Scientist: The target is a 4-vinyl reductase 4VR domain-containing protein from Chloroflexota.

Target sequence: MSEIVSEPQATAKAFRTFLLGLDDVIGAHGTAMLLRRAGIAQYIGNYPPSTEERNGYLLRYFSRVILEMFDIYGAMGARAIMQRVGRAQASRGLEESASLVIFARAAMKLMPIQQRVAMVLERSGRALQDQIDVVVRTSKNQDHFFVEMQHCPYCIDWKHTAPVCFAMIGFLHRVLQRATGGTETIEEIECCAQGAAVCKYRITLNPE

Starting nanobody, numbered sequentially: EVQLVESGGGLVQAGGSLRLSCVASGITISDHWMAWYRQPPGNERDWVATIWGDSANYADSVKGRFTVSRDNAKNTLYLQMNSLEPEDTATYYCWDFDYDIWGQGTLVTVSS

The two are predicted to dock like this:
Amino acid sequence: MSEIVSEPQATAKAFRTFLLGLDDVIGAHGTAMLLRRAGIAQYIGNYPPSTEERNGYLLRYFSRVILEMFDIYGAMGARAIMQRVGRAQASRGLEESASLVIFARAAMKLMPIQQRVAMVLERSGRALQDQIDVVVRTSKNQDHFFVEMQHCPYCIDWKHTAPVCFAMIGFLHRVLQRATGGTETIEEIECCAQGAAVCKYRITLNPE
Amino acid sequence: EVQLVESGGGLVQAGGSLRLSCVASGITISDHWMAWYRQPPGNERDWVATIWGDSANYADSVKGRFTVSRDNAKNTLYLQMNSLEPEDTATYYCWDFDYDIWGQGTLVTVSS
């Protein structure tokens, strides 16, 4: 009732992009199986439009699909698939979102790598906040960059002994690709599924 | 029409100071990522400074001497340049990350 109305949501476009990302990795048949198991079979053959409206596309739908993926493919299989899905989500976002297409701009290549990474992470966080009901904060110290997410769609309403947000790791690798050449290491060091207040990702730039 | 116009360049002696302005029209820059670049005569364009939110970053060659800031009421980006040296001679450009647009540039010449 009031709890359902106040639940965190995604835009139609963001949920569509997640479903298309699944299709890219496991095919439409595999996605349909996950949607049935997650109790949202109404989306089979009826993906949301590419629009900005928040019309009941709940964040727990994302985590429920991923939980069913763990059941079907096991932990190691789900990890591998989820990272690929996150990369596919980022690729589709880079093609379809004006906010993310800017990472290819020639002026960015004139900057040092540290500055490029900071800009990509901040802009990616803003794009995520525009499309899903999350709070994203970026920060850095001398050795690492950090991304923190509150209300992470990949682990909301889920409990686990280890971090589970592998799709976000894949997403971050993909958006950073032009800035770093793909040499960074990304680790989820805090996860809401473990009881943390936020999901926190540590990004380490490796020497080229 | 979206436009950036730099001003404040000129001839200055080494050790001197200048303040460059970049006035934006057709857009509001208050929360944009903005940057200054410079192109020394006969050379490629180099990054100088970036400002975003409450943060600013600087190239090593200008750190401690240059300060980037913005005045939201005037929709203007500034570059305060102190302790100028002959190697700071360049055409200075402002760039808006969000719109991917450049100004026309303003020439700074630092004499020895």
């Amino acid at each position: 009732m009031s709890e359902i109305v106040s639940e965190p949501q995604a835009t139609a476009k963001a949920f569509r992009t997640f479903l298309l990302g699944l299709d890219d990795v496991i095919g439409a048949h595999g996605t349909a199986m996950l949607l049935r198991r997650a109790g949202i079979a109404q989306y089979i053959g009826n993906y949301p439009p590419s629009t900005e409206e928040r019309n009941g596309y709940l964040l727990r739908y994302f985590s429920r699909v991923i939980l069913e993926m763990f059941d079907i493919y096991g932990a190691m299989g789900a990890r591998a698939i989820m990272q690929r899905v996150g990369r596919a989500q980022a690729s589709r976002g880079l093609e379809e979102s004006a906010s993310l297409v800017i990472f290819a701009r020639a002026a960015m290549k004139l900057m040092p790598i540290q500055q490029r990474v900071a800009m990509v992470l901040e802009r990616s966080g803003r794009a995520l906040q525009d499309q899903i009901d999350v709070v994203v904060r970026t920060s850095k110290n001398q050795d690492h960059f950090f991304v923190e997410m509150q209300h992470c769609p990949y682990c909301i309403d889920w409990k686990h002994t280890a971090p589970v947000c592998f799709a976000m790791i894949g997403f971050l690798h993909r958006v950073l690709q032009r800035a770093t050449g793909g040499t960074e290491t990304i680790e989820e060091i805090e996860c809401c599924a473990q009881g943390a207040a936020v999901c926190k990702y540590r990004i380490t730039l490796n020497p080229e | 029409e979206v436009q950036l116009v730099e001003s404040g360049g000129g001839l200055v002696q080494a050790g001197g100071s200048l303040r460059l302005s970049c006035v934006a029209s057709g857009i509001t820059i208050s929360d944009h990522w903005m940057a200054w670049y410079r192109q020394p005569p006969g050379n490629e364009r180099d990054w100088v400074a970036t400002i975003w939110g409450d943060s600013a970053n600087y190239a090593d060659s200008v750190k401690g001497r240059f300060t980037v800031s913005r005045d939201n009421a005037k929709n203007t980006l500034y570059l305060q340049m102190n302790s100028l040296e002959p190697e700071d001679t360049a055409t200075y450009y402002c760039w808006d990350f969000d719109y991917d647009i450049w100004g026309q540039g303003t020439l700074v010449t630092v004499s020895s």

Colleague: Every structure and binding effect here is computed, with nothing measured.

Scientist: The first step is D100→W in the binder's CDR3, where the aspartate forms a salt bridge with target R105. What happens?

Colleague: It is a large predicted loss, with no reliable pose. Removing the charge that pairs with arginine may be responsible.

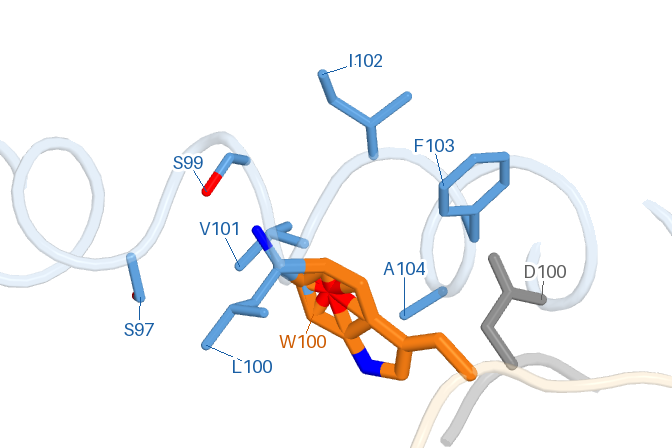
D100→W near target V101, I102 and F103, with the old side chain gray, the new one orange and target residues blue. Only one of the repeated predictions is pictured each time, with dashes for its possible hydrogen bonds; only those that persist from model to model count as bonds in the text.

Scientist: And A35→T in CDR1? The alanine has no consistent target contact.

Colleague: The prediction is essentially unchanged, so the starting design remains the reference. Threonine only grazes target M111.

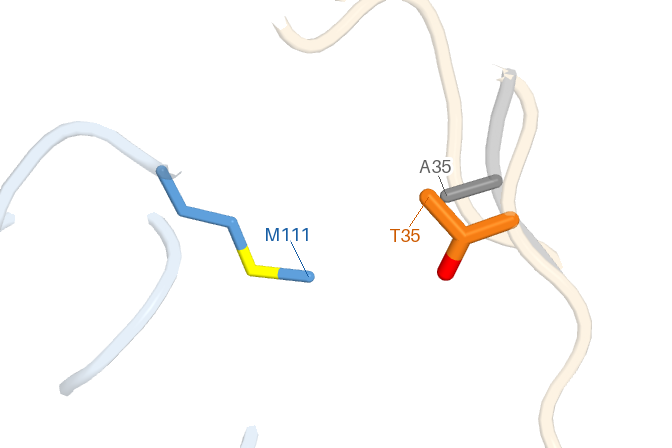
A35→T beside target M111.

Scientist: What about D31→I with W33→V in CDR1? D31 brushes target R126, while W33 lies against target A118, M119 and E122, hydrogen-bonding to the glutamate.

Colleague: The pair is disfavored by the calculation, and the pose is uncertain. Valine probably cannot cover that helical surface as tryptophan does, though either mutation could contribute.

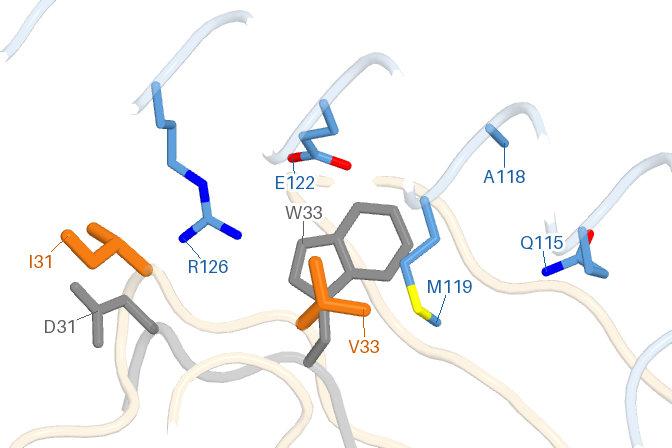
W33→V and D31→I near target M119, E122 and R126.

Scientist: Next, F97→W with D100→Q in CDR3. F97 sits among target I102, M108, M119 and R123, its backbone hydrogen-bonded to R105, which D100 also holds.

Colleague: They come out far behind in the prediction, without a dependable pose. Glutamine cannot form the salt bridge, but the two effects are inseparable here.

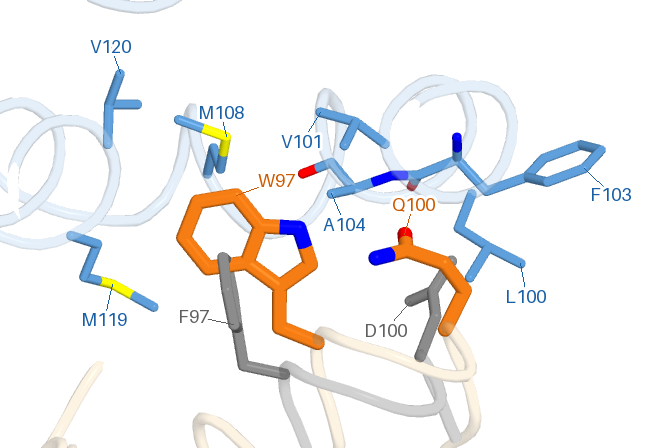
F97→W and D100→Q near target F103, M108 and M119.

Scientist: Suppose those same contacts are given to small polar residues, F97→N and D100→S?

Colleague: The modelled interaction gets much weaker, and no convincing pose emerges. Asparagine seems a poor match for a largely hydrophobic patch, and serine lacks the charge.

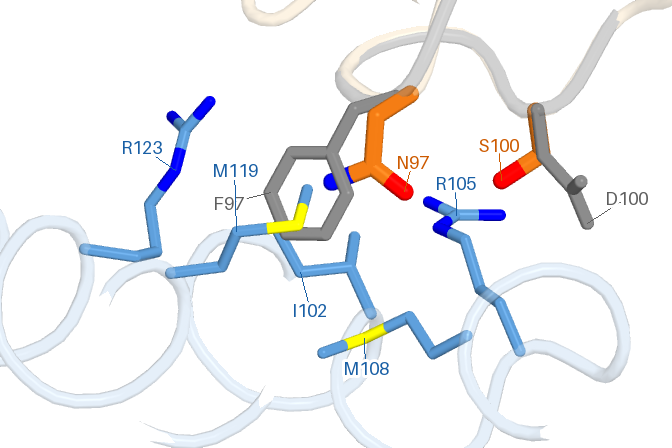
F97→N and D100→S overlaid on the reference pose, near target I102, R105 and M108.

Scientist: How about A35→R, W52→I and W95→Y? A35 has no steady partner, W52 in CDR2 skims target E122, and W95 in CDR3 contacts target R105, A107 and M119.

Colleague: That variant is far inferior by the score and cannot be placed reliably. A long, charged arginine may crowd alanine's small space, but no mutation is isolated.

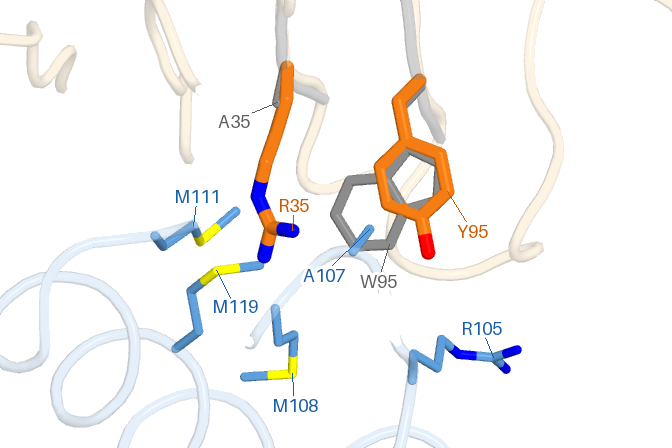
W95→Y and A35→R overlaid on the reference pose, near target R105, A107 and M111.

Scientist: And W33→L alone, replacing the ring that meets target A118, M119 and E122?

Colleague: A predicted loss, with an uncertain pose. Leucine is hydrophobic too, so the indole's breadth or hydrogen bonding probably matters.

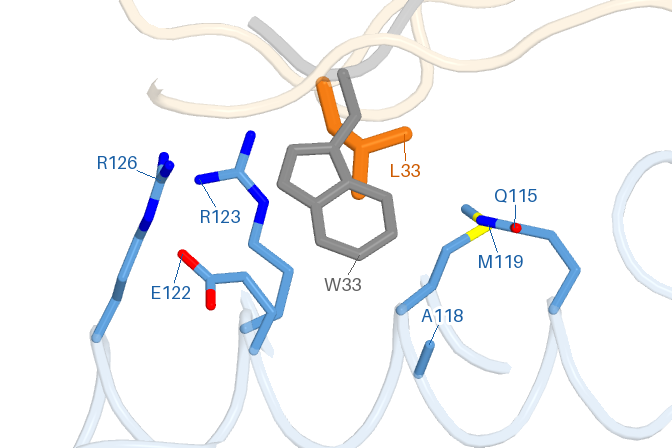
W33→L near target A118, M119 and E122.

Scientist: Now D98→E with D100→W in CDR3. The aspartates form salt bridges with target R123 and R105, respectively.

Colleague: The calculation strongly disfavors them and gives no trustworthy pose. D100→W does comparable damage alone, so this says little about glutamate.

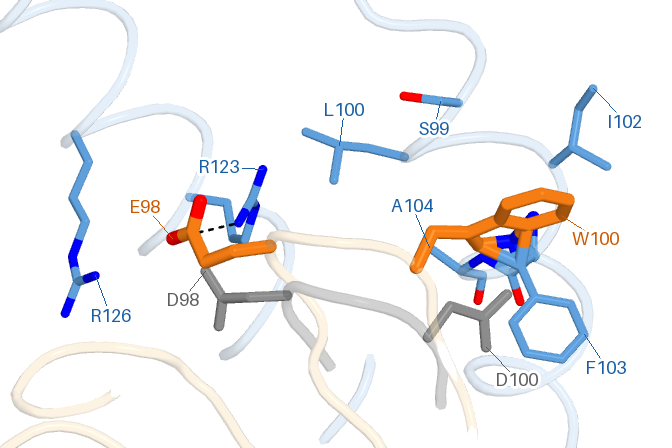
D100→W and D98→E near target I102, F103 and R123.

Scientist: What of W33→R, W52→F and F97→Y? The tryptophans both reach target E122, W52 only lightly, and F97 occupies the patch around target M108.

Colleague: Together they fall far behind in the prediction, with the pose unresolved. Arginine could in principle pair with E122, but it gives up the broad ring, and tyrosine brings a hydroxyl into greasy surroundings.

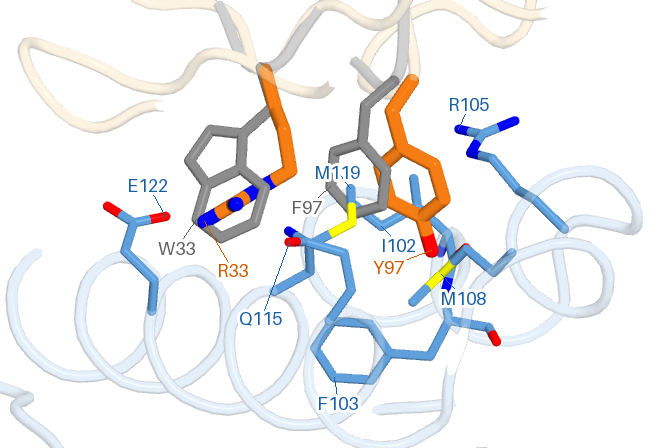
F97→Y and W33→R overlaid on the reference pose, near target M108, M119 and E122.

Scientist: Then F97→W with Y99→I in CDR3? F97 contacts target I102, M108, M119 and R123, while Y99 just brushes target R105.

Colleague: This is a large predicted gain and becomes the reference. W97 keeps those contacts, adds packing against target F103 and R105, and hydrogen-bonds to the I102 backbone. I99 still only brushes R105. Binder W52 and the D98 backbone gain hydrogen bonds to target E122 and R105, respectively. The larger ring plausibly fills the patch better, although I99 may share the credit. Unlike the earlier F97→W variant, this one retains D100.

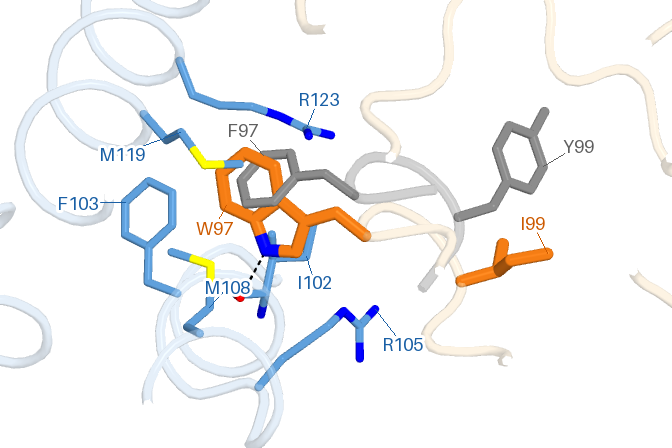
F97→W and Y99→I near target I102, F103, R105 and M108.

Scientist: From there, what does W95→Y do alone? W95 now rests against target R105, A107 and M108.

Colleague: The modelled interaction gets stronger, so Y95 joins the reference. Tyrosine touches only A107, but binder W97 gains target A107 and M111, and W52 gains target R126. Some contacts disappear, including W97's hydrogen bond to I102 and binder N57's to target Q115. Perhaps the smaller ring lets W97 settle differently.

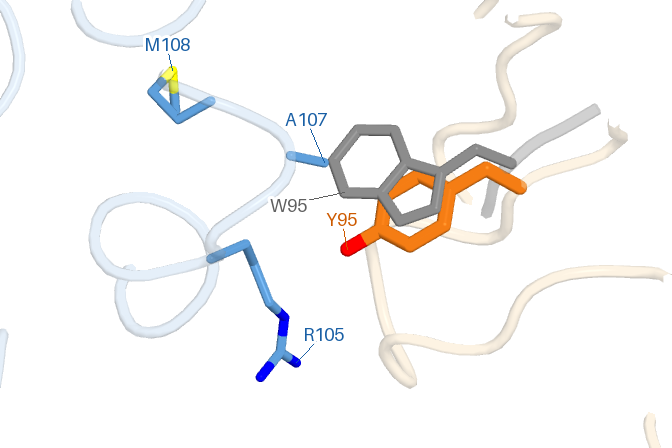
W95→Y near target R105, A107 and M108.

Scientist: And W33→Y? That tryptophan currently covers target M119, E122 and R123.

Colleague: It is much inferior by the score. Tyrosine hydrogen-bonds to E122 but packs only against M119, suggesting that broad coverage matters more than that bond.

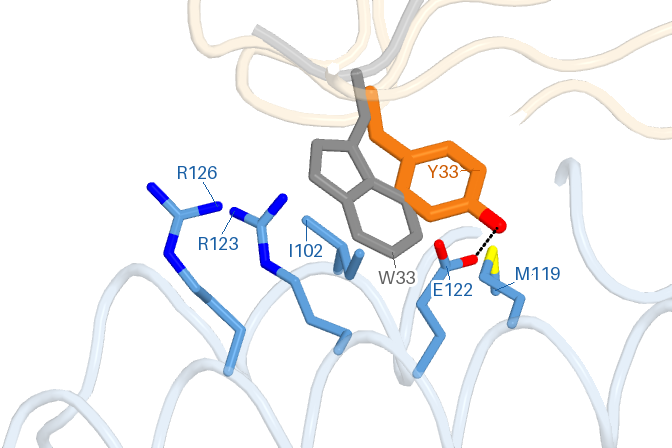
W33→Y near target M119, E122 and R123.

Scientist: Consider W52→R, I99→W and D100→Y. W52 lies against target E122 and R126, I99 grazes target R105, and D100 packs against it.

Colleague: The predicted loss is large, and no reliable pose remains. Arginine might be repelled by R126, and CDR3 loses an acid, but the cause is unresolved.

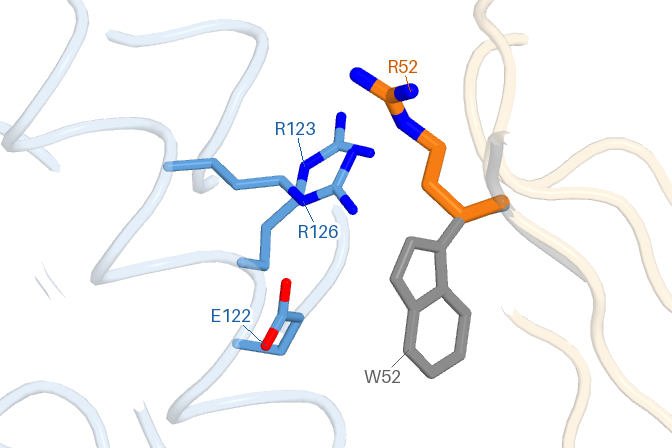
W52→R overlaid on the reference pose, near target E122, R123 and R126.

Scientist: What about T28→N, Y95→W and W97→F? T28 in CDR1 has no steady contact, Y95 touches target A107, and W97 spans target R105, A107, M108, M111 and M119.

Colleague: The combination comes out far behind in the prediction. N28 finds no partner, and W95 adds R105, while F97 no longer packs against R105 or A107. That suggests the larger ring belongs at 97.

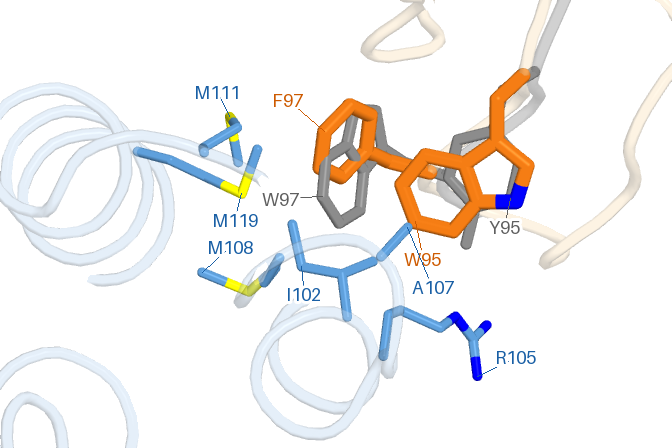
W97→F and Y95→W near target R105, A107 and M108.

Scientist: How do A56→I and N57→S in CDR2 fare with D98→E? A56 has no steady contact, N57 skims target Q115, and D98 bonds to target R105 through its backbone and R123 through its charge.

Colleague: The calculation favors them, and all three enter the reference. S57 hydrogen-bonds to Q115, E98 keeps both interactions, and I56 finds no partner. Binder W33, W47 and T50 gain target I102, P112 and M119, respectively, while W52 loses R126. Serine's bond and glutamate's longer reach may help, but neither is isolated.

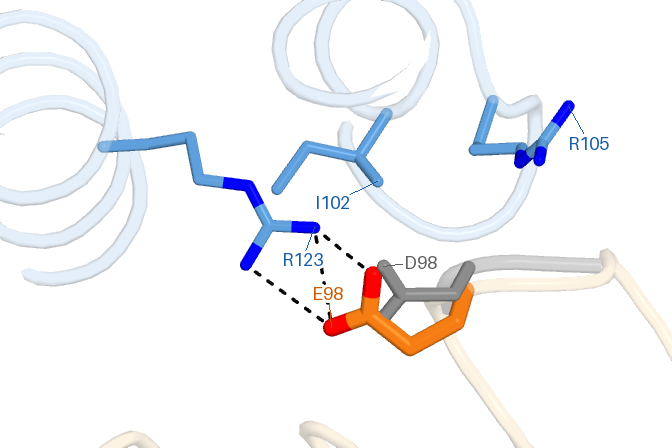
D98→E near target I102, R105 and R123.

Scientist: And T50→R in CDR2 with Y95→L? T50 touches target M119, and Y95 touches target A107.

Colleague: The modelled interaction becomes much weaker. R50 gains a hydrogen bond to target Q115 and a salt bridge to E122, yet L95 scarcely reaches A107. Binder Y37 loses its packing on A107, and W52 shifts from target A118 and M119 to R123 and R126. The new polar bonds apparently cannot offset the disturbed packing.

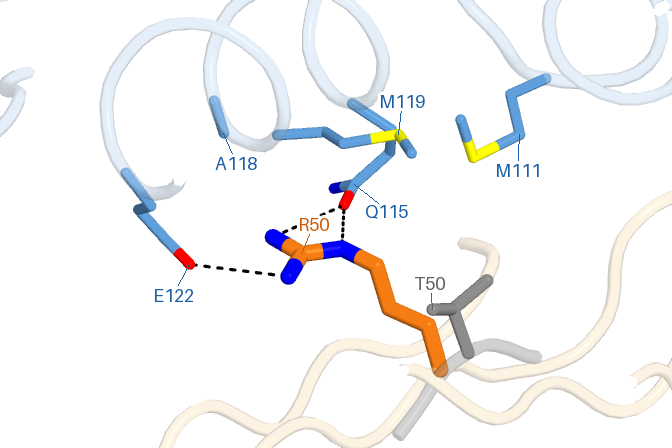
T50→R near target Q115, M119 and E122.

Scientist: What happens with W33→Y, I99→Q and D100→Y? W33 covers target I102, M119, E122 and R123, while I99 brushes target R105 and D100 lies against it.

Colleague: They are far inferior by the score. Y33 keeps only M119 and R123, Q99 has no steady contact, and binder T50 and W52 lose M119. Y100 adds target V101 and I102, but that apparently does not compensate. W33→Y, already costly alone, probably contributes.

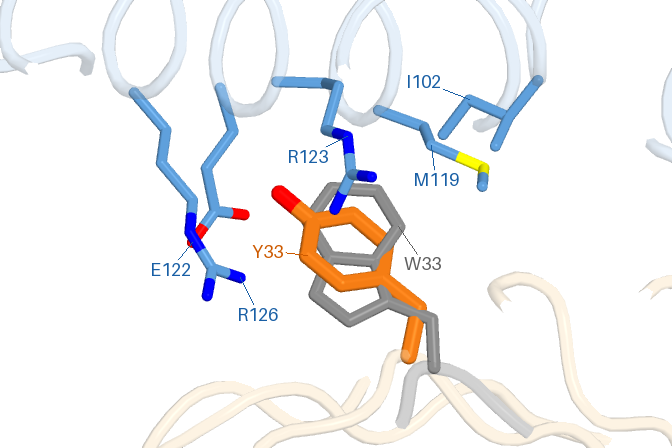
W33→Y near target I102, M119, E122 and R123.

Scientist: Which design is best overall?

Colleague: The one carrying A56→I, N57→S, W95→Y, F97→W, D98→E and Y99→I. It is far ahead of the start in the prediction, with a confidently modelled interface.

Final sequence: EVQLVESGGGLVQAGGSLRLSCVASGITISDHWMAWYRQPPGNERDWVATIWGDSISYADSVKGRFTVSRDNAKNTLYLQMNSLEPEDTATYYCYDWEIDIWGQGTLVTVSS

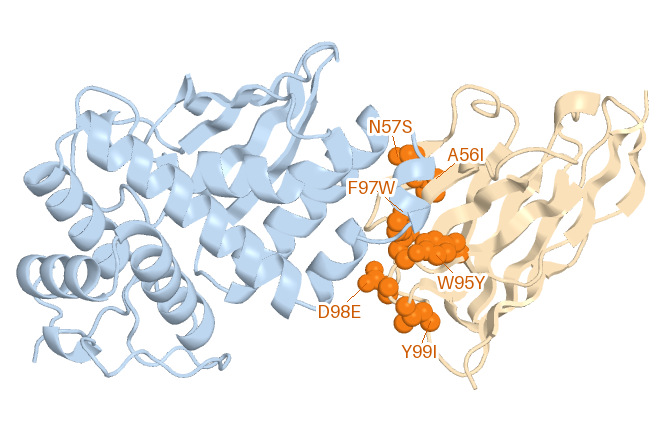
The final complex, with the target pale blue, the binder pale orange and side chains that differ from the start as orange spheres.

Scientist: So what does this target want from a binder?

Colleague: The predictions favor broad aromatic packing bordered by acids. Binder W97 covers the patch around target I102, M108 and M119, while W33 and W52 lie along the helix carrying M119 and E122. Beside W97, tyrosine is preferred to tryptophan at 95. Framework Y37, W47 and W102, never varied, contact the target stretch from A107 to Q115.

The favored design has an acid at binder 98 for target R123, aspartate at 100 beside target R105, and small polar residues at 50 and 57 facing target M119 and Q115. The predictions argue against replacing W33 or D100, since every variant doing so falls behind. Arginine at 35, 50 or 52 also looks unpromising, though it appears only in combinations, and added contacts seem a poor trade when they disturb the central packing.